Antibody Fv substitutions against a DUF1108 family protein

The target was a bacterial DUF1108 family protein, possibly only one domain of it, and the binder was an antibody Fv made of a heavy variable domain (H:) and a light variable domain (L:). Every structure and every effect on binding described here was computed, not measured, and may be mistaken. Residues are numbered sequentially along each chain, not by an antibody numbering scheme.

Target sequence: MYYKTDDVCQKIINVDGFDFRLRVKKRAYSVEIVVLDHEGNSIDGILVSDENDLYTALDILKQSIYEWIGY

Starting design: VH: EVQLQQSGPELVKPGASVKMSCKASGYTFDDDIMHWVKQKPGQGLEWIGFIMREYGVQKYNEKFKGKATLTSDKSSSTAYMELSSLTSKDSAVYYCAREDYDESAMDYWGQGTTLTVSS VL: DVLMTQTPLSLPVSLGDQASISCRSSQSLLNNNGYNFLEWYLQKPGQSPKLLIYKGSDRASGVPDRFSGSGSGTDFTLKISRVEAEDLGVYYCFQRRYILYTFGGGTKLEIK

The starting design was modelled astride a strongly charged patch of the target. The heavy chain covered the strands and the loop that begins at target R27. There H:D31 and H:E54 formed salt bridges with target K25, H:E99 paired with target R27, and H:K59 paired with target D44. Between these charges lay a greasy strip, where H:I33, H:F50 and H:M52 packed against target L47 and its neighbors. The light chain reached target Y29 and the loop at S49 and D50, using L:N31, L:N32, L:F37 and L:R97. Each step below made one or more substitutions in the best design so far, called the reference, and compared the result with it.

The first step was L:N32S, in CDR-L1. Given this substitution, the binder was predicted to bind the target better, and it became the reference. L:N32 had packed on target D50, hydrogen-bonded to it through its backbone, and reached target N52 with its side chain. L:S32 kept the backbone bond and turned its side chain to hydrogen-bond with D50 instead, giving up N52. A small hydroxyl side chain may simply have suited the space beside this acidic residue.

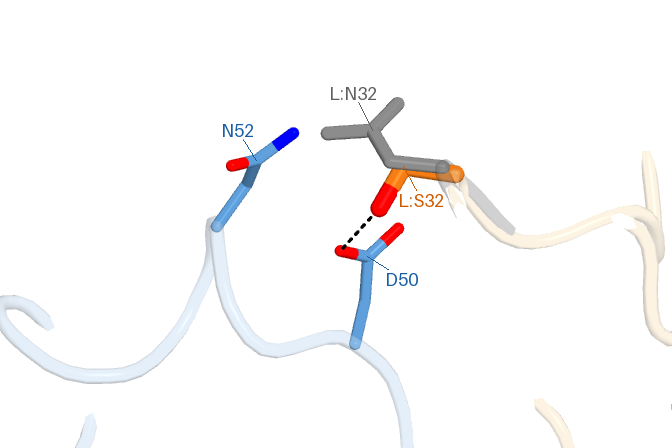
Close-up of L:N32S with target residues D50 and N52; the old side chain is gray, the new one orange and the target's residues blue. In every panel, a dashed line is a polar contact in that particular model; the text goes by what most predictions agree on, which may be fewer bonds.

Step 2 was H:D100S, in CDR-H3. Its predicted affinity showed no real departure from the reference, which stayed in place. In the reference, H:D100 lay near target R27 without a firm contact; H:S100 made a backbone hydrogen bond to R27. L:E39 also gained a hydrogen bond to target Y29. Removing a negative charge beside an arginine might have been expected to cost something, but this aspartate's side chain was doing little there.

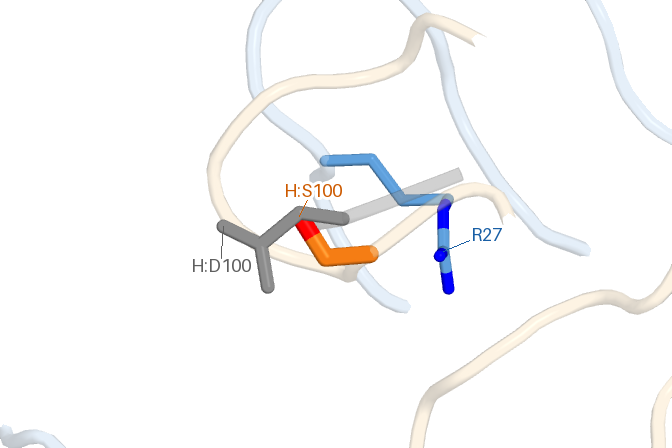
Close-up of H:D100S with target residue R27.

Step 3 was H:D31T, in CDR-H1. Carrying it, the modelled complex appeared about as stable as the reference, so the substitution was not kept. H:D31 had held a salt bridge with target K25 and a backbone hydrogen bond to target R27. Threonine, being uncharged, lost the first and kept the second. The salt bridge seems to have contributed little net benefit, perhaps because H:E54 also offered K25 a negative partner.

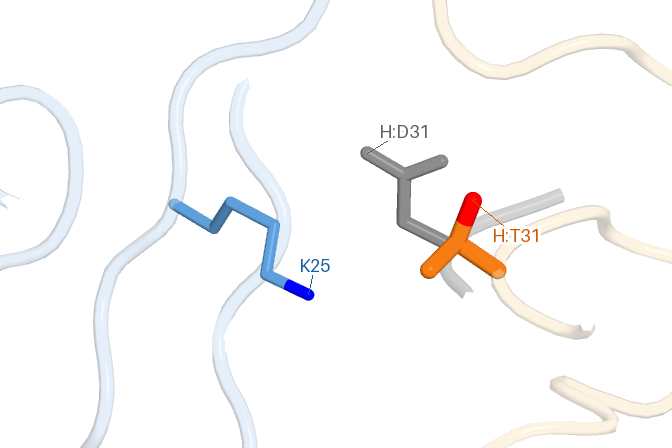
Close-up of H:D31T with target residue K25.

Step 4 was L:F37E, in CDR-L1. With this substitution the binder was predicted to bind the target worse, and the reference was unchanged. L:F37 had packed on target Y29 and S49; L:E37 packed on S49 alone. Nearby, L:R97 lost its hydrogen bonds to S49, and H:K59 lost its bond to the backbone of target G45. A likely reason is that a negatively charged side chain was a poor replacement at a position whose contacts were all packing.

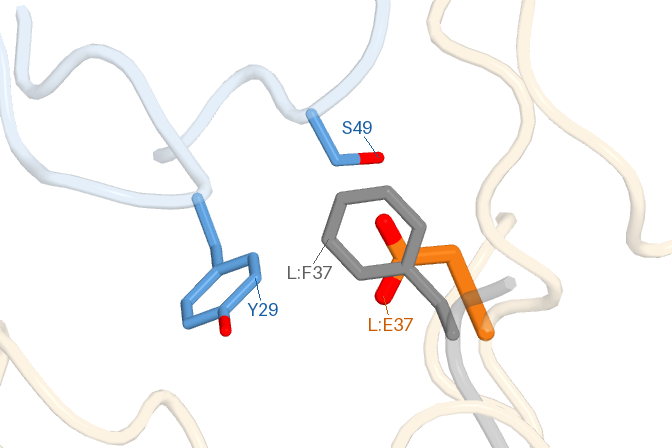
Close-up of L:F37E with target residues Y29 and S49.

Step 5 was L:N31Q, also in CDR-L1. Its predicted affinity was a decline from the reference, and the substitution was dropped. L:N31 used its side chain to hydrogen-bond to the backbone of target S49 and packed on target D50. Glutamine, with the same amide group on a chain one carbon longer, kept both contacts. The listed contacts therefore do not explain the decline.

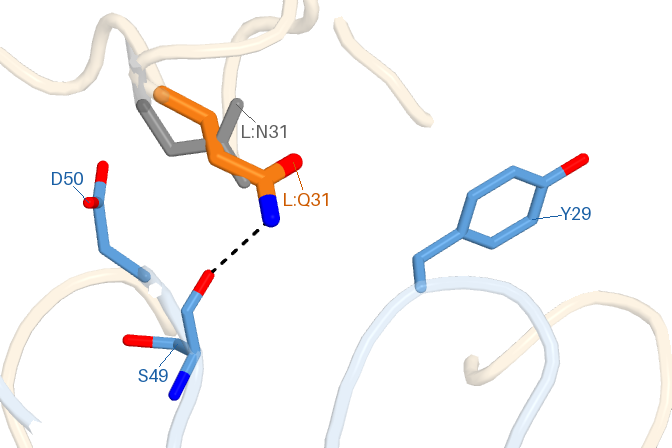
Close-up of L:N31Q with target residues Y29, S49 and D50.

Step 6 combined three substitutions: H:D32S in CDR-H1, H:D102P in CDR-H3 and L:S32Q in CDR-L1. Carrying all three, the modelled complex appeared far less stable than the reference, which stayed as it was. H:D32 and H:D102 had only brushed target R27 and A28, while L:S32 held target D50 with both backbone and side chain. In the new model none of the three positions could be placed reliably against the target, so no contact can be said to have replaced the old ones. The loss belongs to the set and cannot be assigned to any one member.

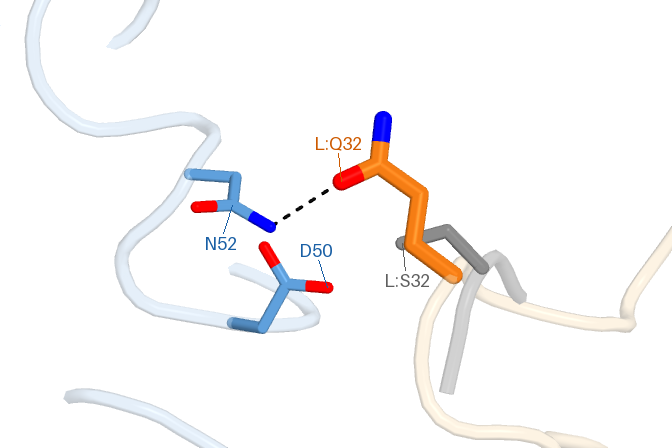
Close-up of L:S32Q with target residues D50 and N52.

Step 7 was H:M52Y, in CDR-H2. With tyrosine here, the binder was predicted to bind the target much worse, and the reference stood. H:M52 had packed on target E32, G45, I46 and L47. H:Y52 gained a hydrogen bond to E32 and still packed on it, but left the other three. H:E54 also lost its salt bridge with target K25, and L:R97 lost contacts with S49 and D50. The large, rigid ring probably fitted poorly where a flexible, greasy side chain had lain, and one new hydrogen bond did not make up for it.

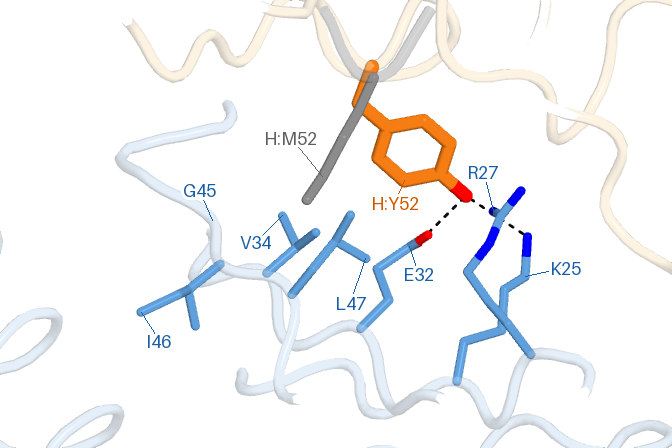
Close-up of H:M52Y with target residues K25, R27, E32, V34, G45, I46 and L47.

Step 8 combined H:Y55F in CDR-H2, H:E103T in CDR-H3 and L:F37Y in CDR-L1. The predicted affinity of this trio was a decline from the reference, and none was carried forward. H:F55 kept its packing on target R23 and V34 and its backbone bond to S42, but without the hydroxyl it lost the hydrogen bond to R23. H:T103, like the glutamate before it, scarcely met the target. L:Y37 kept the packing on Y29 and S49 and added hydrogen bonds to their backbones. Elsewhere, the salt bridge from H:E54 to K25 and the backbone bonds of L:S32 and L:R97 disappeared. The missing hydroxyl at H:55 may have contributed, but the trio does not isolate it.

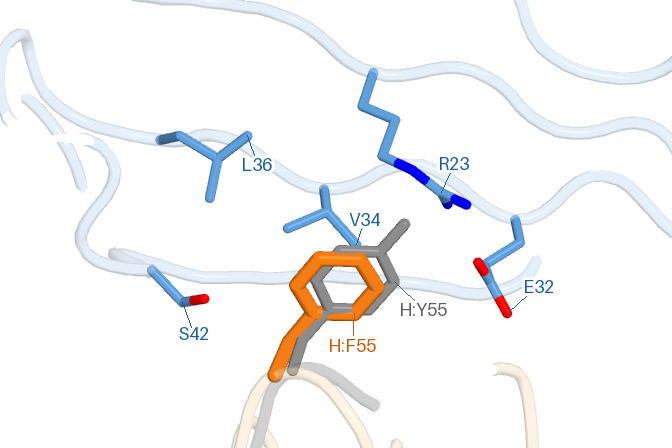
Close-up of H:Y55F with target residues R23, E32, V34, L36 and S42.

Step 9 combined H:M52I in CDR-H2, H:D102G in CDR-H3 and L:F37V in CDR-L1. Carrying these, the modelled complex appeared more stable than the reference, and all three were adopted. H:I52 packed on target E32 and G45 but no longer on I46 or L47. H:G102 stayed at the margin near A28, and L:V37 packed on S49 without Y29. In exchange, H:Y55 reached target L36 and H:V57 reached G45, while L:R97 lost a hydrogen bond to S49. Smaller greasy side chains may have let neighboring residues settle closer, though which substitution mattered is unknown.

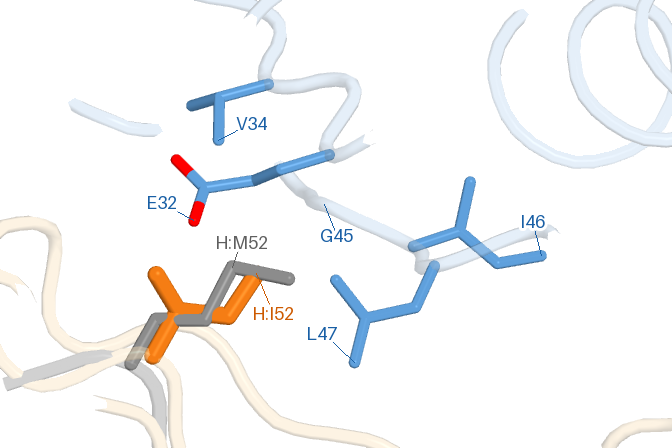
Close-up of H:M52I with target residues E32, V34, G45, I46 and L47.

Step 10 was H:V57I, in CDR-H2. Given this substitution, the binder was predicted to bind the target much worse, so valine remained. H:V57 had packed on target S42, D44 and G45. Isoleucine kept all of these and added V34, yet H:I52 lost G45 and H:Y55 lost its packing on R23. The extra carbon probably crowded a snug site, at its neighbors' expense.

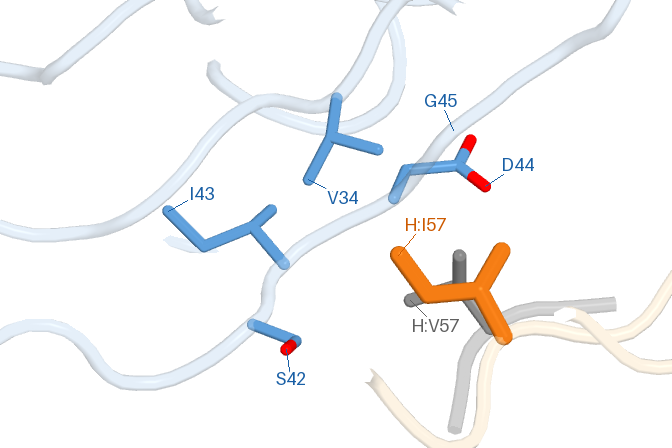
Close-up of H:V57I with target residues V34, S42, I43, D44 and G45.

Step 11 was H:S104G, in CDR-H3. Its predicted affinity was no departure from the reference, which was kept. H:S104 had packed on target Y29; H:G104, with no side chain to speak of, made a backbone hydrogen bond to Y29 instead. H:Y101 lost a hydrogen bond to target D7. The serine side chain therefore appears to have mattered little.

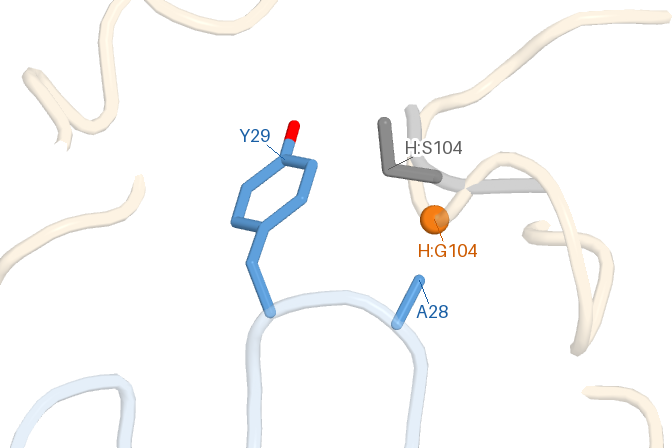
Close-up of H:S104G with target residues A28 and Y29.

Step 12 was L:N31H, in CDR-L1. Carrying histidine, the modelled complex appeared far less stable than the reference, and asparagine was retained. L:H31 still hydrogen-bonded to the backbone of target S49, and added that of Y29, but its packing moved from D50 to S49. L:R97 and L:I99 each gained a contact, while H:I52, H:V57 and H:Y101 each lost one. The ring is bulkier than asparagine's side chain, and this may have unsettled the fit.

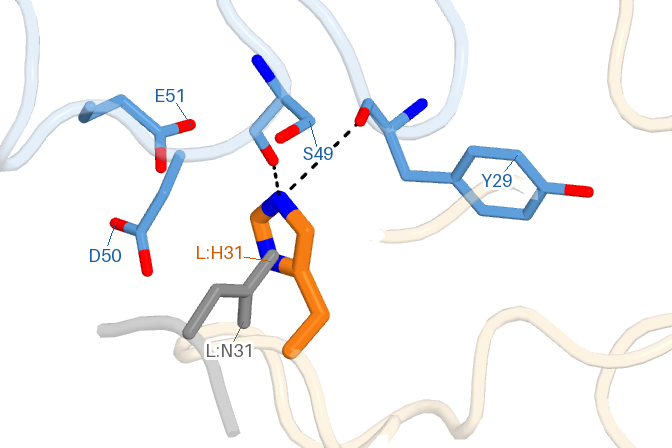
Close-up of L:N31H with target residues Y29, S49, D50 and E51.

Step 13 was L:N33Y, in CDR-L1. With it, the binder was predicted to bind the target no differently, and the reference did not change. L:N33 had hardly met target E51. L:Y33 packed on D50 and E51 and hydrogen-bonded to the backbone of E51, while H:Y101 lost its bond to the backbone of target K26. The new contacts, at the edge of the interface, may have been offset by that loss.

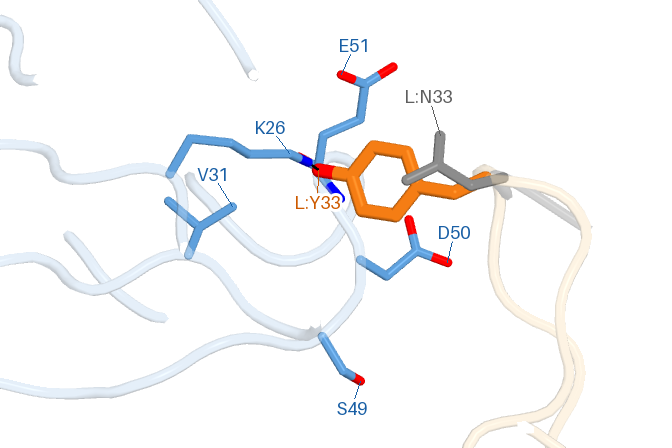
Close-up of L:N33Y with target residues K26, V31, S49, D50 and E51.

Step 14 was L:S32N, which restored the original asparagine in the altered background. The predicted affinity again showed no departure from the reference, and serine stayed. L:N32 kept both hydrogen bonds to target D50 and added packing on D50 and N52. Against this, L:V37 lost its packing on S49, and L:R97 lost contacts with S49 and D50. Serine's earlier advantage thus seems to have depended on its surroundings.

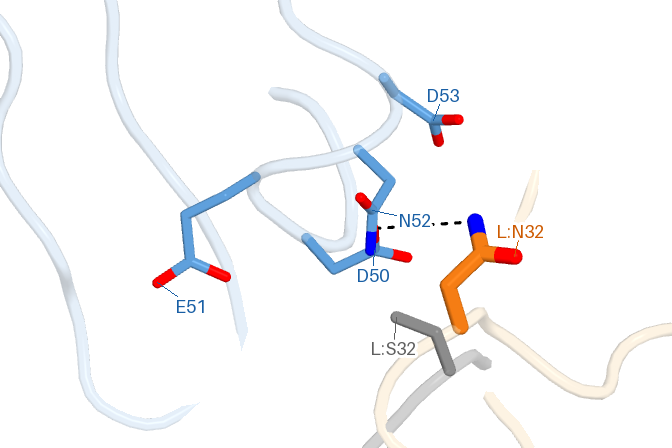
Close-up of L:S32N with target residues D50, E51, N52 and D53.

Step 15 was H:K59R, in CDR-H2. Carrying arginine, the modelled complex appeared as stable as the reference, and lysine was kept. Both side chains formed the salt bridge with target D44, hydrogen-bonded to the backbone of G45 and packed on I46. The like result fits the like charge. H:D31 also gained a salt bridge with target K4, without visible benefit.

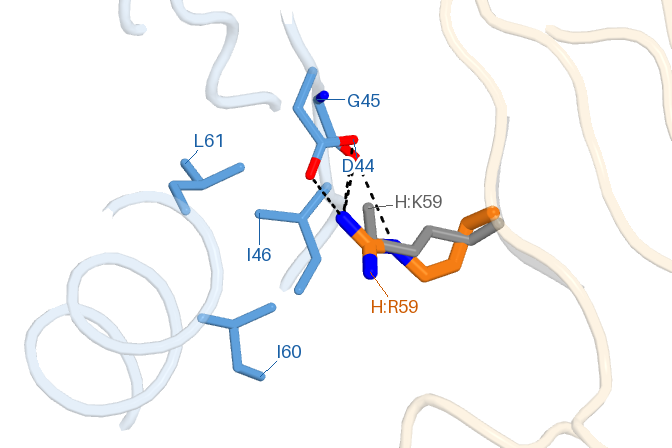
Close-up of H:K59R with target residues D44, G45, I46, I60 and L61.

Step 16 was H:F50W, in CDR-H2. With tryptophan, the binder was predicted to bind the target better, and the substitution was carried forward. H:F50 had packed on target L47; H:W50 covered both L47 and I46, although H:I52 lost its contact with G45. The larger aromatic surface probably buried more of the greasy strip.

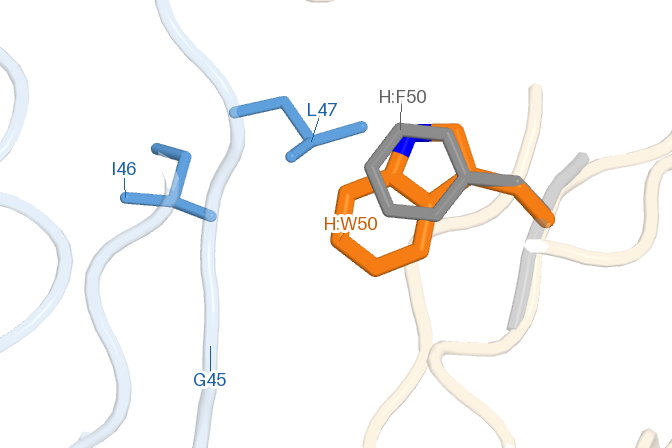
Close-up of H:F50W with target residues G45, I46 and L47.

Step 17 combined L:S32M and L:Y35H in CDR-L1 with L:Y101G in CDR-L3. The predicted affinity of this set was a large decline from the reference, and it was rejected. L:M32 lost both hydrogen bonds to target D50, L:H35 lost the packing on Y29, and L:G101 gave up a marginal approach to L47. Contacts made by H:V57, H:E99 and L:V37 went too. Methionine cannot replace serine's side-chain hydrogen bond, but the share of each substitution is unresolved.

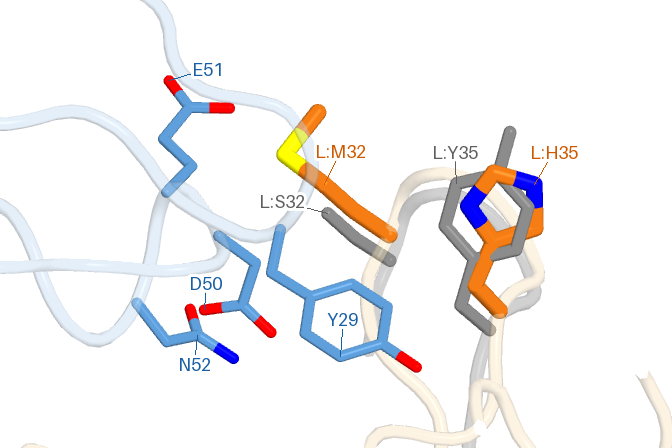
Close-up of L:S32M and L:Y35H with target residues Y29, D50, E51 and N52.

Step 18 combined H:Y101E, H:S104I and H:A105W, all in CDR-H3. Carrying them, the modelled complex appeared about as stable as the reference, and they were not adopted. H:Y101 had packed on target K25 and R27 and hydrogen-bonded to D7, K26 and A28; H:E101 replaced all this with a salt bridge to K25 and packing on it. H:I104 lost its hold on A28 and Y29, while H:W105 packed on Y29. The new charge pair and aromatic contact may have balanced the losses, but the set cannot show how.

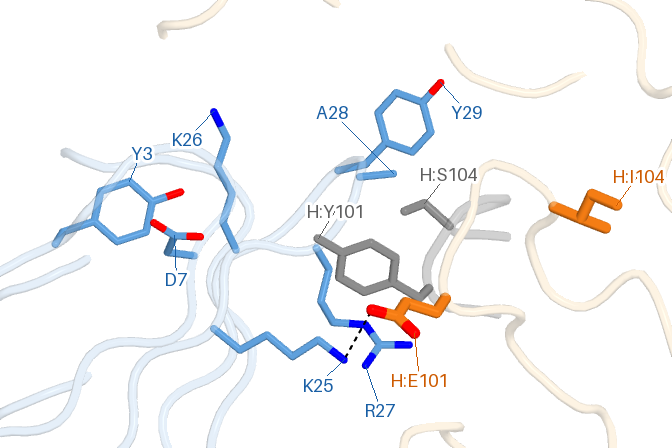
Close-up of H:Y101E and H:S104I with target residues Y3, D7, K25, K26, R27, A28 and Y29.

The best design overall was therefore the one reached with H:F50W, which also carried L:N32S, H:M52I, H:D102G and L:F37V. It was predicted to bind far better than the starting design.

Best design: VH: EVQLQQSGPELVKPGASVKMSCKASGYTFDDDIMHWVKQKPGQGLEWIGWIIREYGVQKYNEKFKGKATLTSDKSSSTAYMELSSLTSKDSAVYYCAREDYGESAMDYWGQGTTLTVSS VL: DVLMTQTPLSLPVSLGDQASISCRSSQSLLNSNGYNVLEWYLQKPGQSPKLLIYKGSDRASGVPDRFSGSGSGTDFTLKISRVEAEDLGVYYCFQRRYILYTFGGGTKLEIK

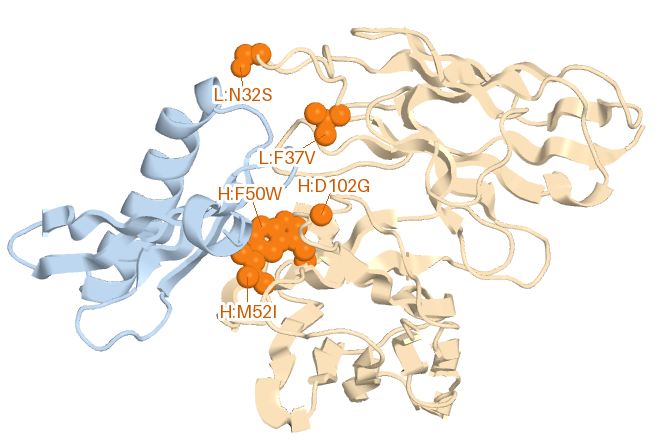
The whole final complex, with the target pale blue, the binder pale orange and the side chains that differ from the start shown as orange spheres.

Taken together, the predictions favor a binder that matches this target's mixture of charge and grease. At H:50, facing target I46 and L47, they favor a broad aromatic side chain, tryptophan over phenylalanine. At H:52, tyrosine was strongly disfavored, while isoleucine belonged to a successful trio. At H:57, valine suited the site beside S42, D44 and G45, and even one more carbon was costly. H:59 calls for a positive charge to meet D44, and lysine and arginine served equally well.

On the light chain, L:31 is best left as asparagine, since both glutamine and histidine were predicted to weaken binding. L:32 favors a small polar residue beside D50; serine or asparagine served, whereas glutamine and methionine appeared only in sets that fared badly. At L:37, glutamate should be avoided; valine was part of a gain and tyrosine part of a loss, so the preference for a small greasy residue remains tentative. Keeping the tyrosines at H:55 and L:35 is prudent, though their replacements were never tested alone.

Some positions tolerate change. H:31, H:100, H:104 and L:33 each accepted a single substitution with little predicted effect. The broader lesson is that gaining a contact is not the same as gaining affinity: H:M52Y, H:V57I and L:N31H all made new contacts, yet were predicted to bind much worse. What this target appears to want is a close fit along I46 and L47, charges opposite its own, and compact polar side chains at D50.